# Designing a minibinder against a Yersinia serine peptidase

The target is a prolyl oligopeptidase family serine peptidase from Yersinia enterocolitica, possibly a single domain of the protein. Its site comprises a β-strand, the adjoining loops and helices, and a largely hydrophobic face of the C-terminal helix.

Target sequence: ADVKSLEDPALGYPDVSTKVQAVIAWYPPINFLKMDEQWKQIGIDGQKHSTADSFESFLMRKQISQVPPDIMDTTNPEKYITKDVPPFLIQHGYKDSVIPRLQSQEFADKLAQAIGGDNVEYNLLMESDHAEDKYFHTQNNLERNYEFLSRHLNLK

Starting 91-residue minibinder: MEEEVEEEVEVEVEDDDDDGFYYLELVFRISVEELLEVLELVMRAPKKSPWLIIFVEKDDPDEPKVRVYIKFYGRDLAKVEEAFVRRFARR

Folding the sequences together gives this model.
């Protein structure tokens, strides 16, 4: 199989068009190799990502600890940040035990360094675990996501 | 695309038989008014999807239409596909 094409669908970031004007990312994995270390940093006993049966290892068709670093770098959206990337809204649950919240926090910080803080919105849902309907699927959050798009697409 | 229609939906599904994981990409060319409905459908997607990304581009600066790319990564995405196809796709 074409490893490059599989990596592109799995990550979704390397081919961002210059015509794209806004991006919303919910609880995204960003740097696969950092996830299990990040659990130690935030004190959550979370899902392991470096094991052979992890979702990331399935995407890479090899345990990610055994993937060459230069190939792993191609899967990391942080490596593709430029001053020309569009505005981002990133949402993540504080208690997320599937994807460490530091994935989103560190990505948002790097985006803000490149494109300015007014163009990066990071929402940390303090009561939420991964993708919890109670916190993500609310009228308030729907409006928050729409307002972000409206602002950056000049829909008003 | 000279013959684009308001309700154009493209669905791309890749099945990795070895791993059982799925990728789903949905592409819509919709009005601004329909954007809230798309967001609501995204929010109601099954929790088995571990992550999702929405890309939005403005198709025509003079008209209120947008092209929305939604990428889902996870397992058991058939219900997500059905919900979007039922609402937006042509048979």
């Amino acid at each position: 199989a074409d490893v490059k094409s599989l990596e592109d669908p799995a990550l979704g970031y390397p081919d961002v068009s210059t015509k794209v004007q806004a991006v919303i990312a919910w609880y995204p994995p960003i740097n696969f190799l950092k996830m299990d270390e990040q659990w130690k940093q935030i004190g959550i006993d979370g899902q392991k990502h470096s094991t052979a049966d992890s979702f990331e290892s399935f995407l890479m068709r090899k345990q990610i600890s055994q993937v060459p670093p230069d190939i792993m770098d191609t899967t990391n959206p942080e490596k593709y940040i430029t001053k020309d990337v569009p505005p981002f809204l990133i949402q993540h649950g504080y208690k997320d035990s599937v994807i460490p919240r530091l994935q989103s926090q560190e990505f948002a910080d790097k985006l803000a360094q490149a494109i300015g803080g007014d163009n990066v919105e990071y929402n940390l849902l303090m009561e939420s675990d991964h993708a919890e309907d109670k916190y993500f699927h609310t009228q308030n959050n729907l409006e928050r996501n729409y307002e972000f798009l409206s602002r950056h697409l000049n829909l008003k | 695309m000279e013959e684009e229609v308001e309700e154009e939906v493209e669905v791309e599904v890749e099945d990795d038989d070895d791993d059982g994981f799925y990728y789903l990409e949905l592409v819509f060319r919709i009005s601004v008014e329909e954007l809230l409905e798309v967001l609501e459908l995204v929010m109601r997607a099954p929790k088995k999807s571990p992550w999702l990304i929405i890309f939005v581009e403005k198709d025509d600066p003079d008209e209120p239409k947008v092209r929305v790319y939604i990428k889902f990564y996870g397992r058991d995405l058939a219900k997500v596909e059905e919900a979007f196809v039922r609402r937006f796709a042509r048979r």

The binder's third strand pairs with target residues Q21 to W26, while its first helix lies against target L142, Y146 and L149. All structures and binding effects here are model predictions, and experiments might show otherwise. Substitutions are always in the binder, and each variant is compared with the parent, the best design up to that point.

## The first helix and the early loop

D16V+L35V alters a loop aspartate that forms a salt bridge with target R61 and a helix leucine that touches target Y146 and L149. The pair is predicted to be damaging. V16 has no stable partner, and V35 reaches only Y146. Lost charge pairing, shorter hydrophobic reach or both could be responsible.

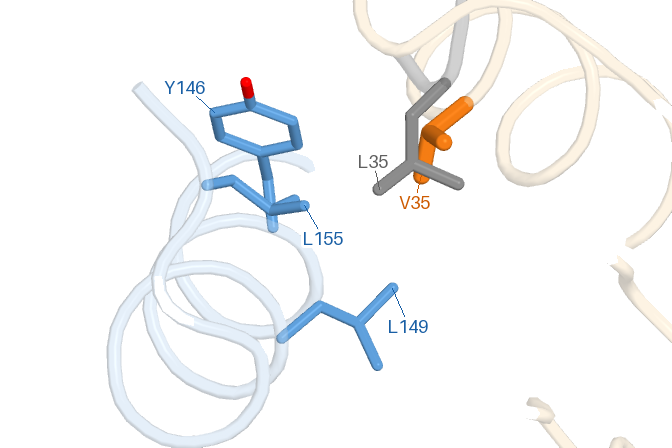
L35V beside target Y146, L149 and L155, with the old side chain in gray, the new one in orange and target residues in blue. The close-ups each come from a single predicted structure, whose polar contacts are dashed; the text goes by what most predictions agree on, which may be fewer bonds.

E14D+D16E+L39Q changes the non-contacting E14, the salt-bridging D16, and L39, which nestles among target L142, N145, Y146 and L149. The prediction is again a damaging one. E16 fails to hold R61 despite its charge, and Q39 keeps only L142 and N145. A polar amide probably suits this hydrophobic face poorly, though its effect is not isolated.

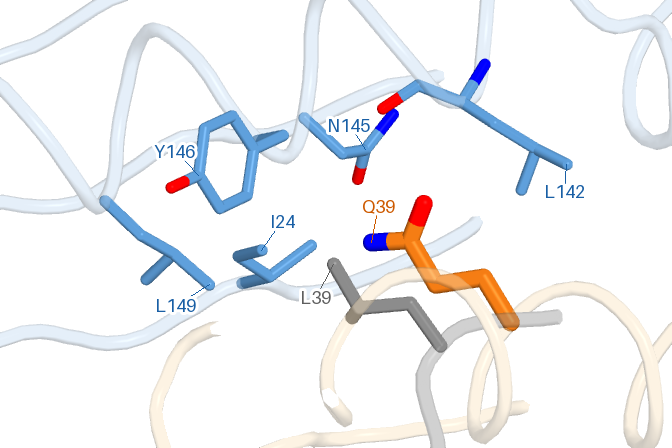
L39Q with target L142, N145, Y146 and L149.

In F21S+R44Q, the original phenylalanine rests against target F55 and F58, while the arginine grazes target H137. This variant is predicted to be damaging. S21 loses both aromatic partners and Q44 remains marginal, so the missing ring is the likelier cause.

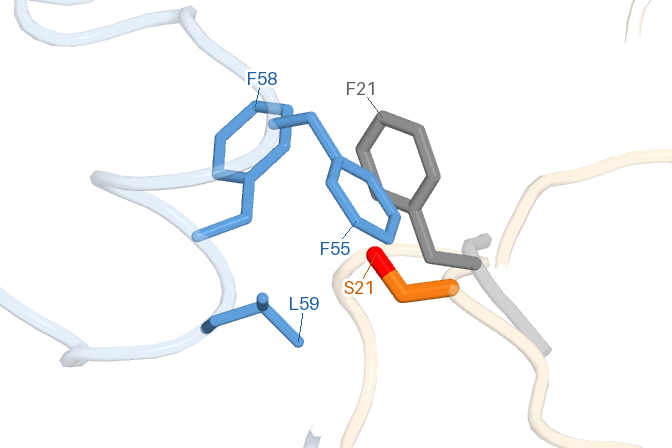
F21S with target F55, F58 and L59.

## Around target F55

P50F replaces a proline at the start of the third strand whose backbone hydrogen-bonds to target H130. It is predicted to be tolerated, and the parent stays. F50 keeps that bond and reaches target F55, but the added hydrophobic contact brings no evident gain.

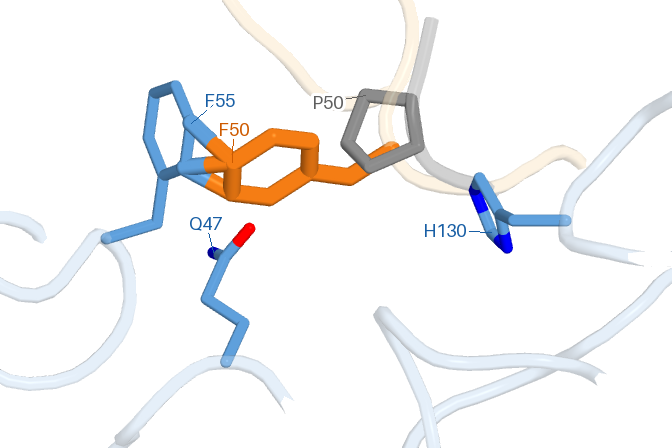
P50F with target Q47, F55 and H130.

Y73H affects a fourth-strand tyrosine that also lies against target F55. A damaging effect is predicted. H73 makes no lasting contact, and binder W51 loses target P28. The smaller, more polar ring probably covers the aromatic patch less well.

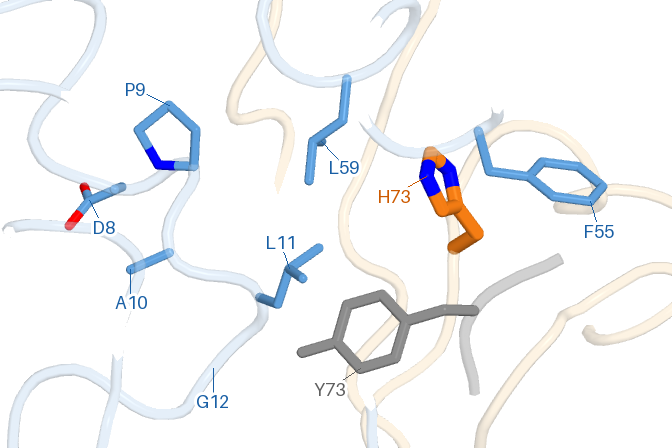
Y73H with target G12, F55 and L59.

## The helix face and the ends of the pairing strand

L39I+M43Q+R44K changes three helix residues: L39 on the hydrophobic face, R44 at the edge of target H137, and M43, which touches target W26, H137, N141, L142 and N145. The combination is predicted to be damaging. I39 retains only N145, and K44 stays marginal. Q43 gains a hydrogen bond to the target F136 backbone but loses N141 and N145. The new bond apparently cannot offset the poorer packing.

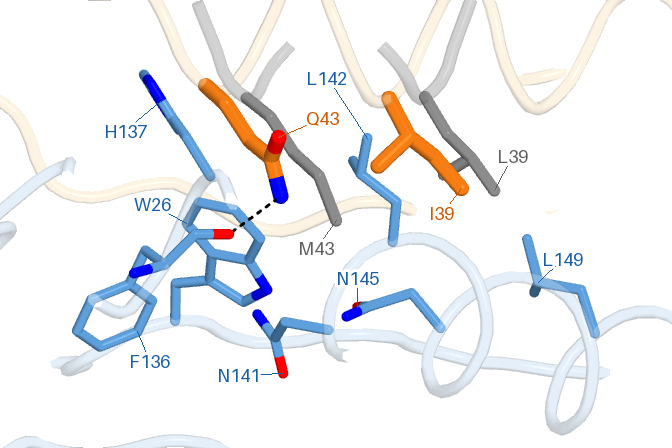
M43Q and L39I with target W26, F136, H137, L142, N145 and L149.

P50R returns to the proline whose backbone binds target H130. This substitution is predicted to be advantageous and is carried forward. R50 preserves the bond, lies against target F55, hydrogen-bonds to target Q47 and forms a salt bridge with target E56. Binder Y22 also takes over from F21 against target F55 and F58. Since phenylalanine at position 50 reached F55 without benefit, arginine's polar interactions are the likely advantage.

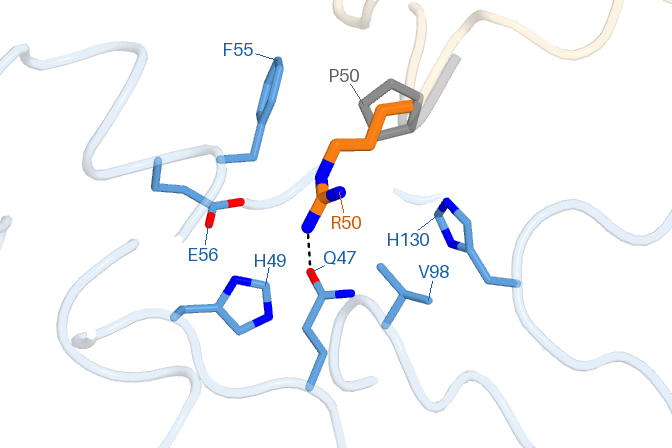
P50R with target Q47, F55, E56 and H130.

E40M exchanges a helix glutamate that touches target L142. The variant is predicted to be tolerated and is not retained. M40 touches the same leucine while binder L39 loses it, suggesting that packing is merely redistributed.

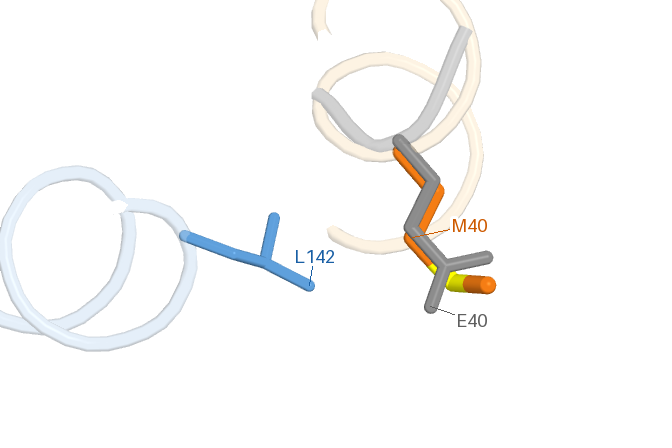
E40M beside target L142.

L36R+E57Y+K58R spans helix and strand. L36 contacts target L142 and Y146, E57 contacts target K19 and V20, and K58 only skims target K19, Q21 and L153 to L155. Together the substitutions are predicted to be advantageous, and they enter the parent. R36 keeps Y146 and forms a salt bridge with target E143, Y57 extends its contacts to Q21, and the R58 backbone hydrogen-bonds to Q21. Charge pairing and a better-seated strand end may both contribute.

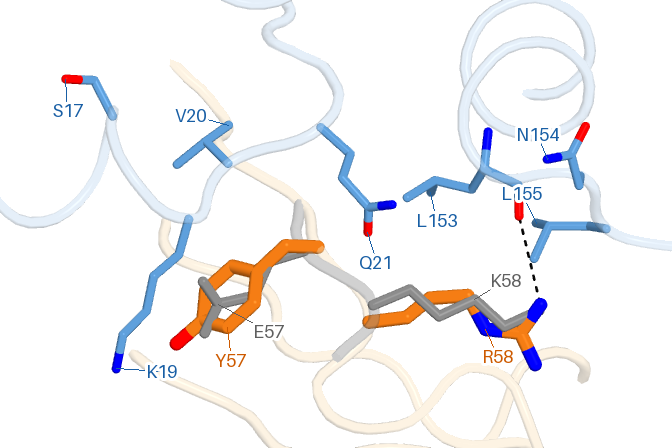
E57Y and K58R with target K19, V20, Q21 and L153.

## The junction of helix and strand

Y23G+M43Q+W51G alters Y23, which touches target S5; M43, beside target W26 and H137; and W51, which spans target Y27, P28, P29, F55 and L59. The result is predicted to be damaging. The binder shifts, G23 loses contact, Q43 keeps only target H137 and L142, and G51 hardly reaches the surface. Removing the broad indole ring is a plausible cause, but all three positions lose packing.

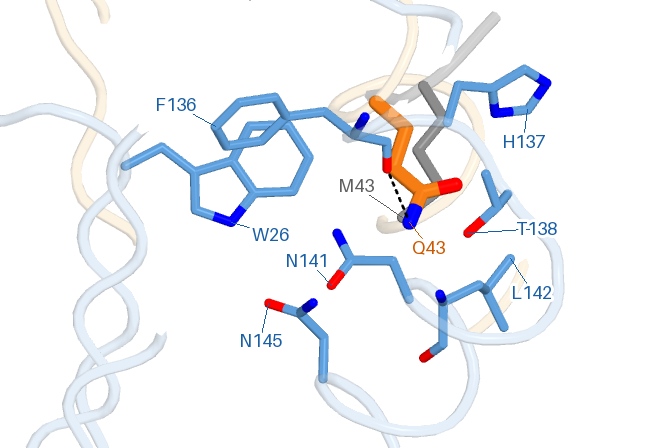
M43Q with target W26, H137, N141 and L142.

Y23T+W51L+L52Y changes the same tyrosine and tryptophan along with L52, which lies against target W26 and pairs with its backbone. This variant is predicted to be severely damaging. T23 makes no stable contact, L51 and Y52 only brush the target, and the backbone bond to W26 disappears. Disrupted strand pairing may explain why the loss exceeds that of either variant with G51.

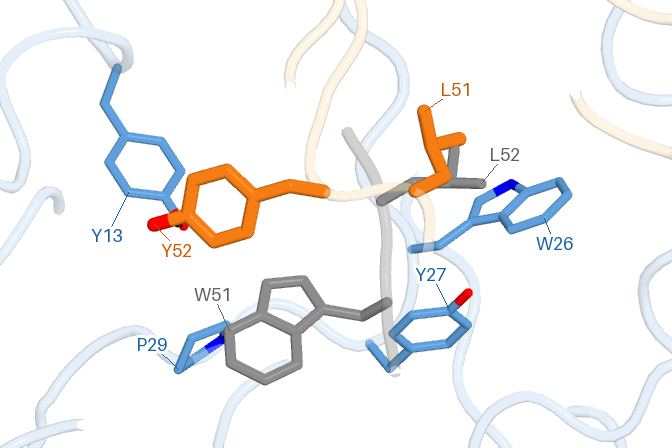
W51L and L52Y with target W26, Y27 and P29, the old binder superimposed on the new pose.

Y22R+R50K+W51G replaces three neighbors of target F55: Y22, which also touches target F58 and L59, the salt-bridging R50, and W51. The model predicts a damaging effect. K50 retains target Q47, F55 and E56, though not the backbone bond to H130, while R22 and G51 make only glancing contact. Losing two aromatic side chains probably matters more than exchanging one cation for another.

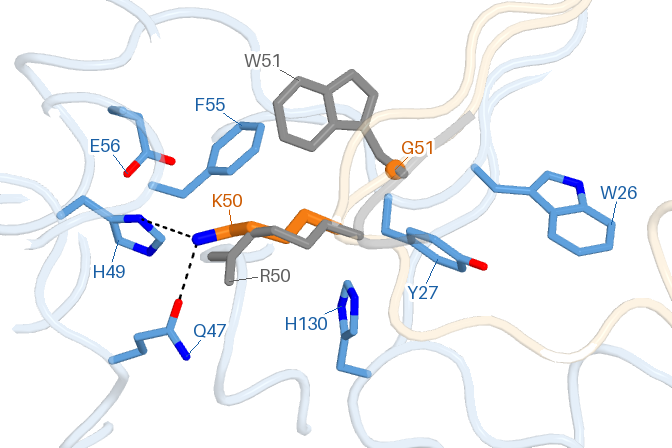
R50K and W51G with target Y27, Q47, F55, E56 and H130.

P46Q+S49A changes a residue near the end of the first helix and one in the following loop, neither in stable contact with the target. The pair is predicted to be advantageous and becomes the parent. Q46 fits against target W26 and A131 and hydrogen-bonds to target Y27, D133 and the A131 backbone, whereas A49 merely grazes target H130. Binder E40 also gains a hydrogen bond to target H137. The glutamine's polar network is the probable source of the gain, although it is not tested alone.

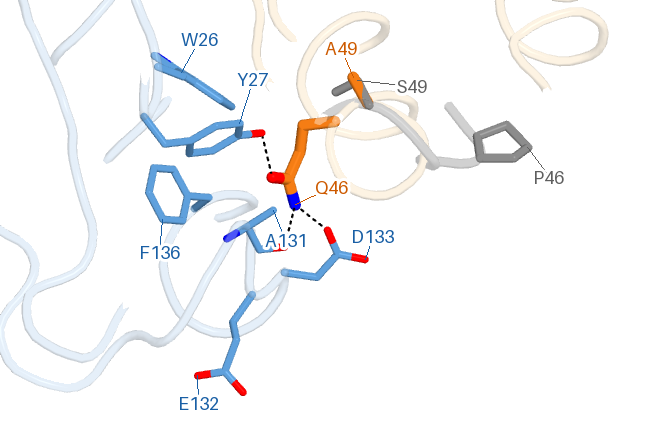
P46Q and S49A with target W26, Y27, A131 and D133, the old binder superimposed on the new pose.

## The sheet and the helix flank

Y23I replaces a second-strand tyrosine that now scarcely touches target S5. It is predicted to be tolerated, leaving the parent unchanged. I23 reaches target L59, apparently too small an addition to matter.

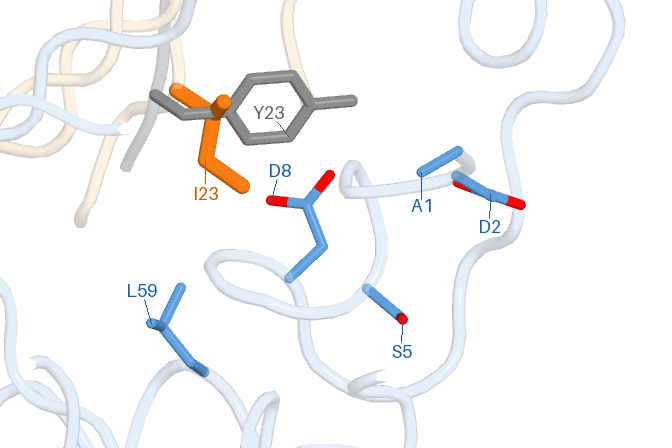
Y23I with target S5, D8 and L59.

R36K alters the arginine that lies along target L142 and Y146 and pairs with target E143. The exchange is predicted to be tolerated and is not adopted. Lysine keeps all these interactions, suggesting that either long cation serves.

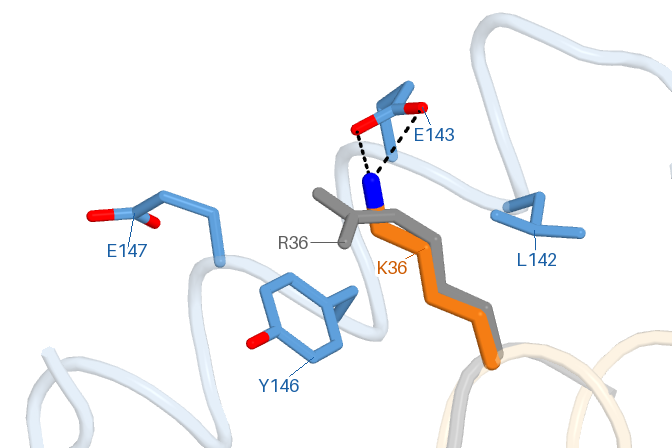
R36K with target L142, E143 and Y146.

V13I enlarges a first-strand valine in marginal contact with target A1. The predicted effect is neutral, so valine stays. I13 has no stable target partner, consistent with a position outside the main interface.

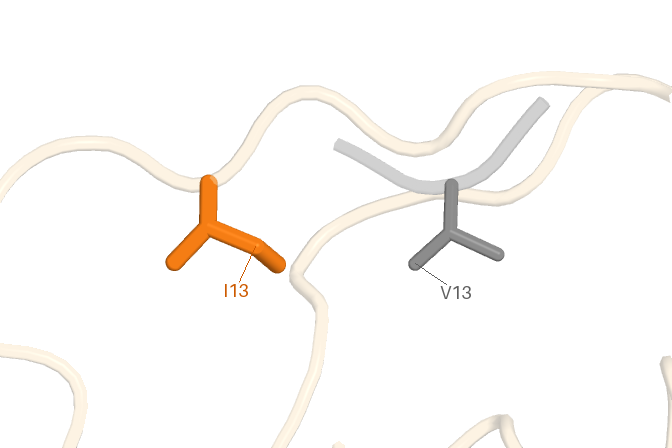
V13I, with the old binder superimposed on the new pose and no target residue near enough to draw.

R75K changes a loop arginine that skims target F55. This too is predicted to be tolerated, without displacing the parent. K75 settles against the ring, but that contact yields no clear benefit.

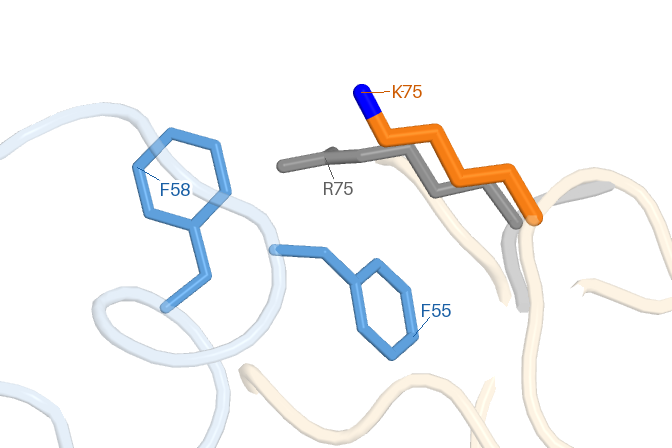
R75K with target F55 and F58.

F55N replaces the binder's own F55, a pairing-strand residue touching target Y13, V20 and V23. The substitution is predicted to be tolerated and is not kept. N55 retains only V20, while binder I53 gains target A25. The contacts do not readily explain why losing the ring costs so little.

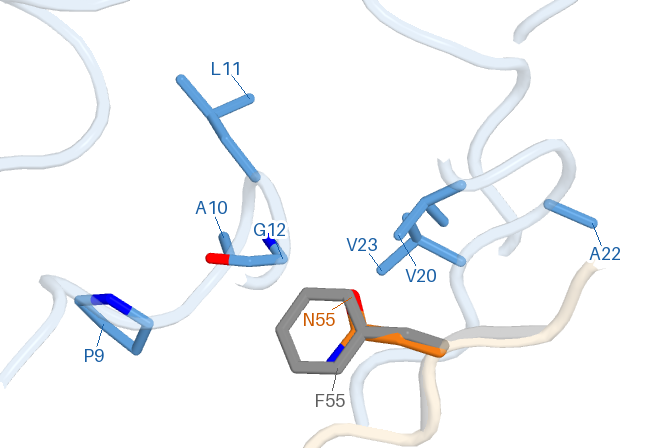
F55N with target G12, V20, A22 and V23.

## What the target wants from a binder

The best design carries L36R+P46Q+S49A+P50R+E57Y+K58R. It is predicted to be far better than the starting binder, with a confidently modelled interface.

Final sequence: MEEEVEEEVEVEVEDDDDDGFYYLELVFRISVEELREVLELVMRAQKKARWLIIFVYRDDPDEPKVRVYIKFYGRDLAKVEEAFVRRFARR

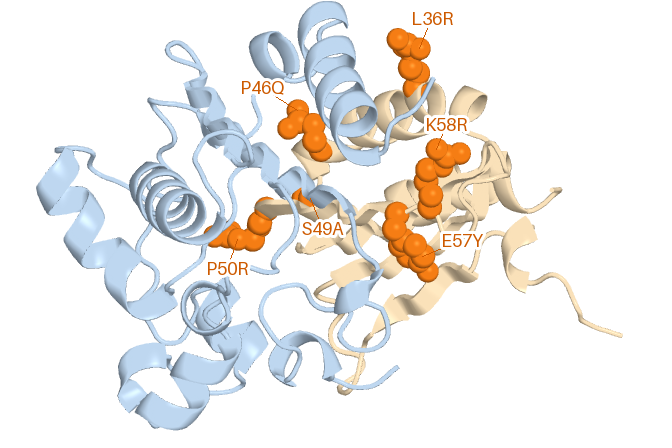
The final complex, with the target in pale blue, the binder in pale orange and side chains that differ from the start as orange spheres.

The predictions favor a binder strand whose L52, I54 and V56 pair with the backbone of target Q21 to W26. Beside it, they favor hydrophobic L35, L39 and M43 against the target's C-terminal helix and W26, and aromatic Y22, W51 and Y73 around the patch centered on target F55.

Around this core, the predictions favor long polar side chains with specific partners: arginine at 50 for target Q47 and E56, glutamine at 46 for target Y27 and D133, and arginine or lysine at 36 for target E143. Binder D16 pairs with target R61, and Y57 and R58 seat the strand's end near target Q21.

The changes to avoid are shrinking the aromatics around target F55, making the helix face shorter or more polar, and disturbing binder W51 and L52, though most of this evidence comes from combined substitutions. Binder positions 13, 23, 40, 55 and 75 each accept the single substitution tried there with little predicted effect.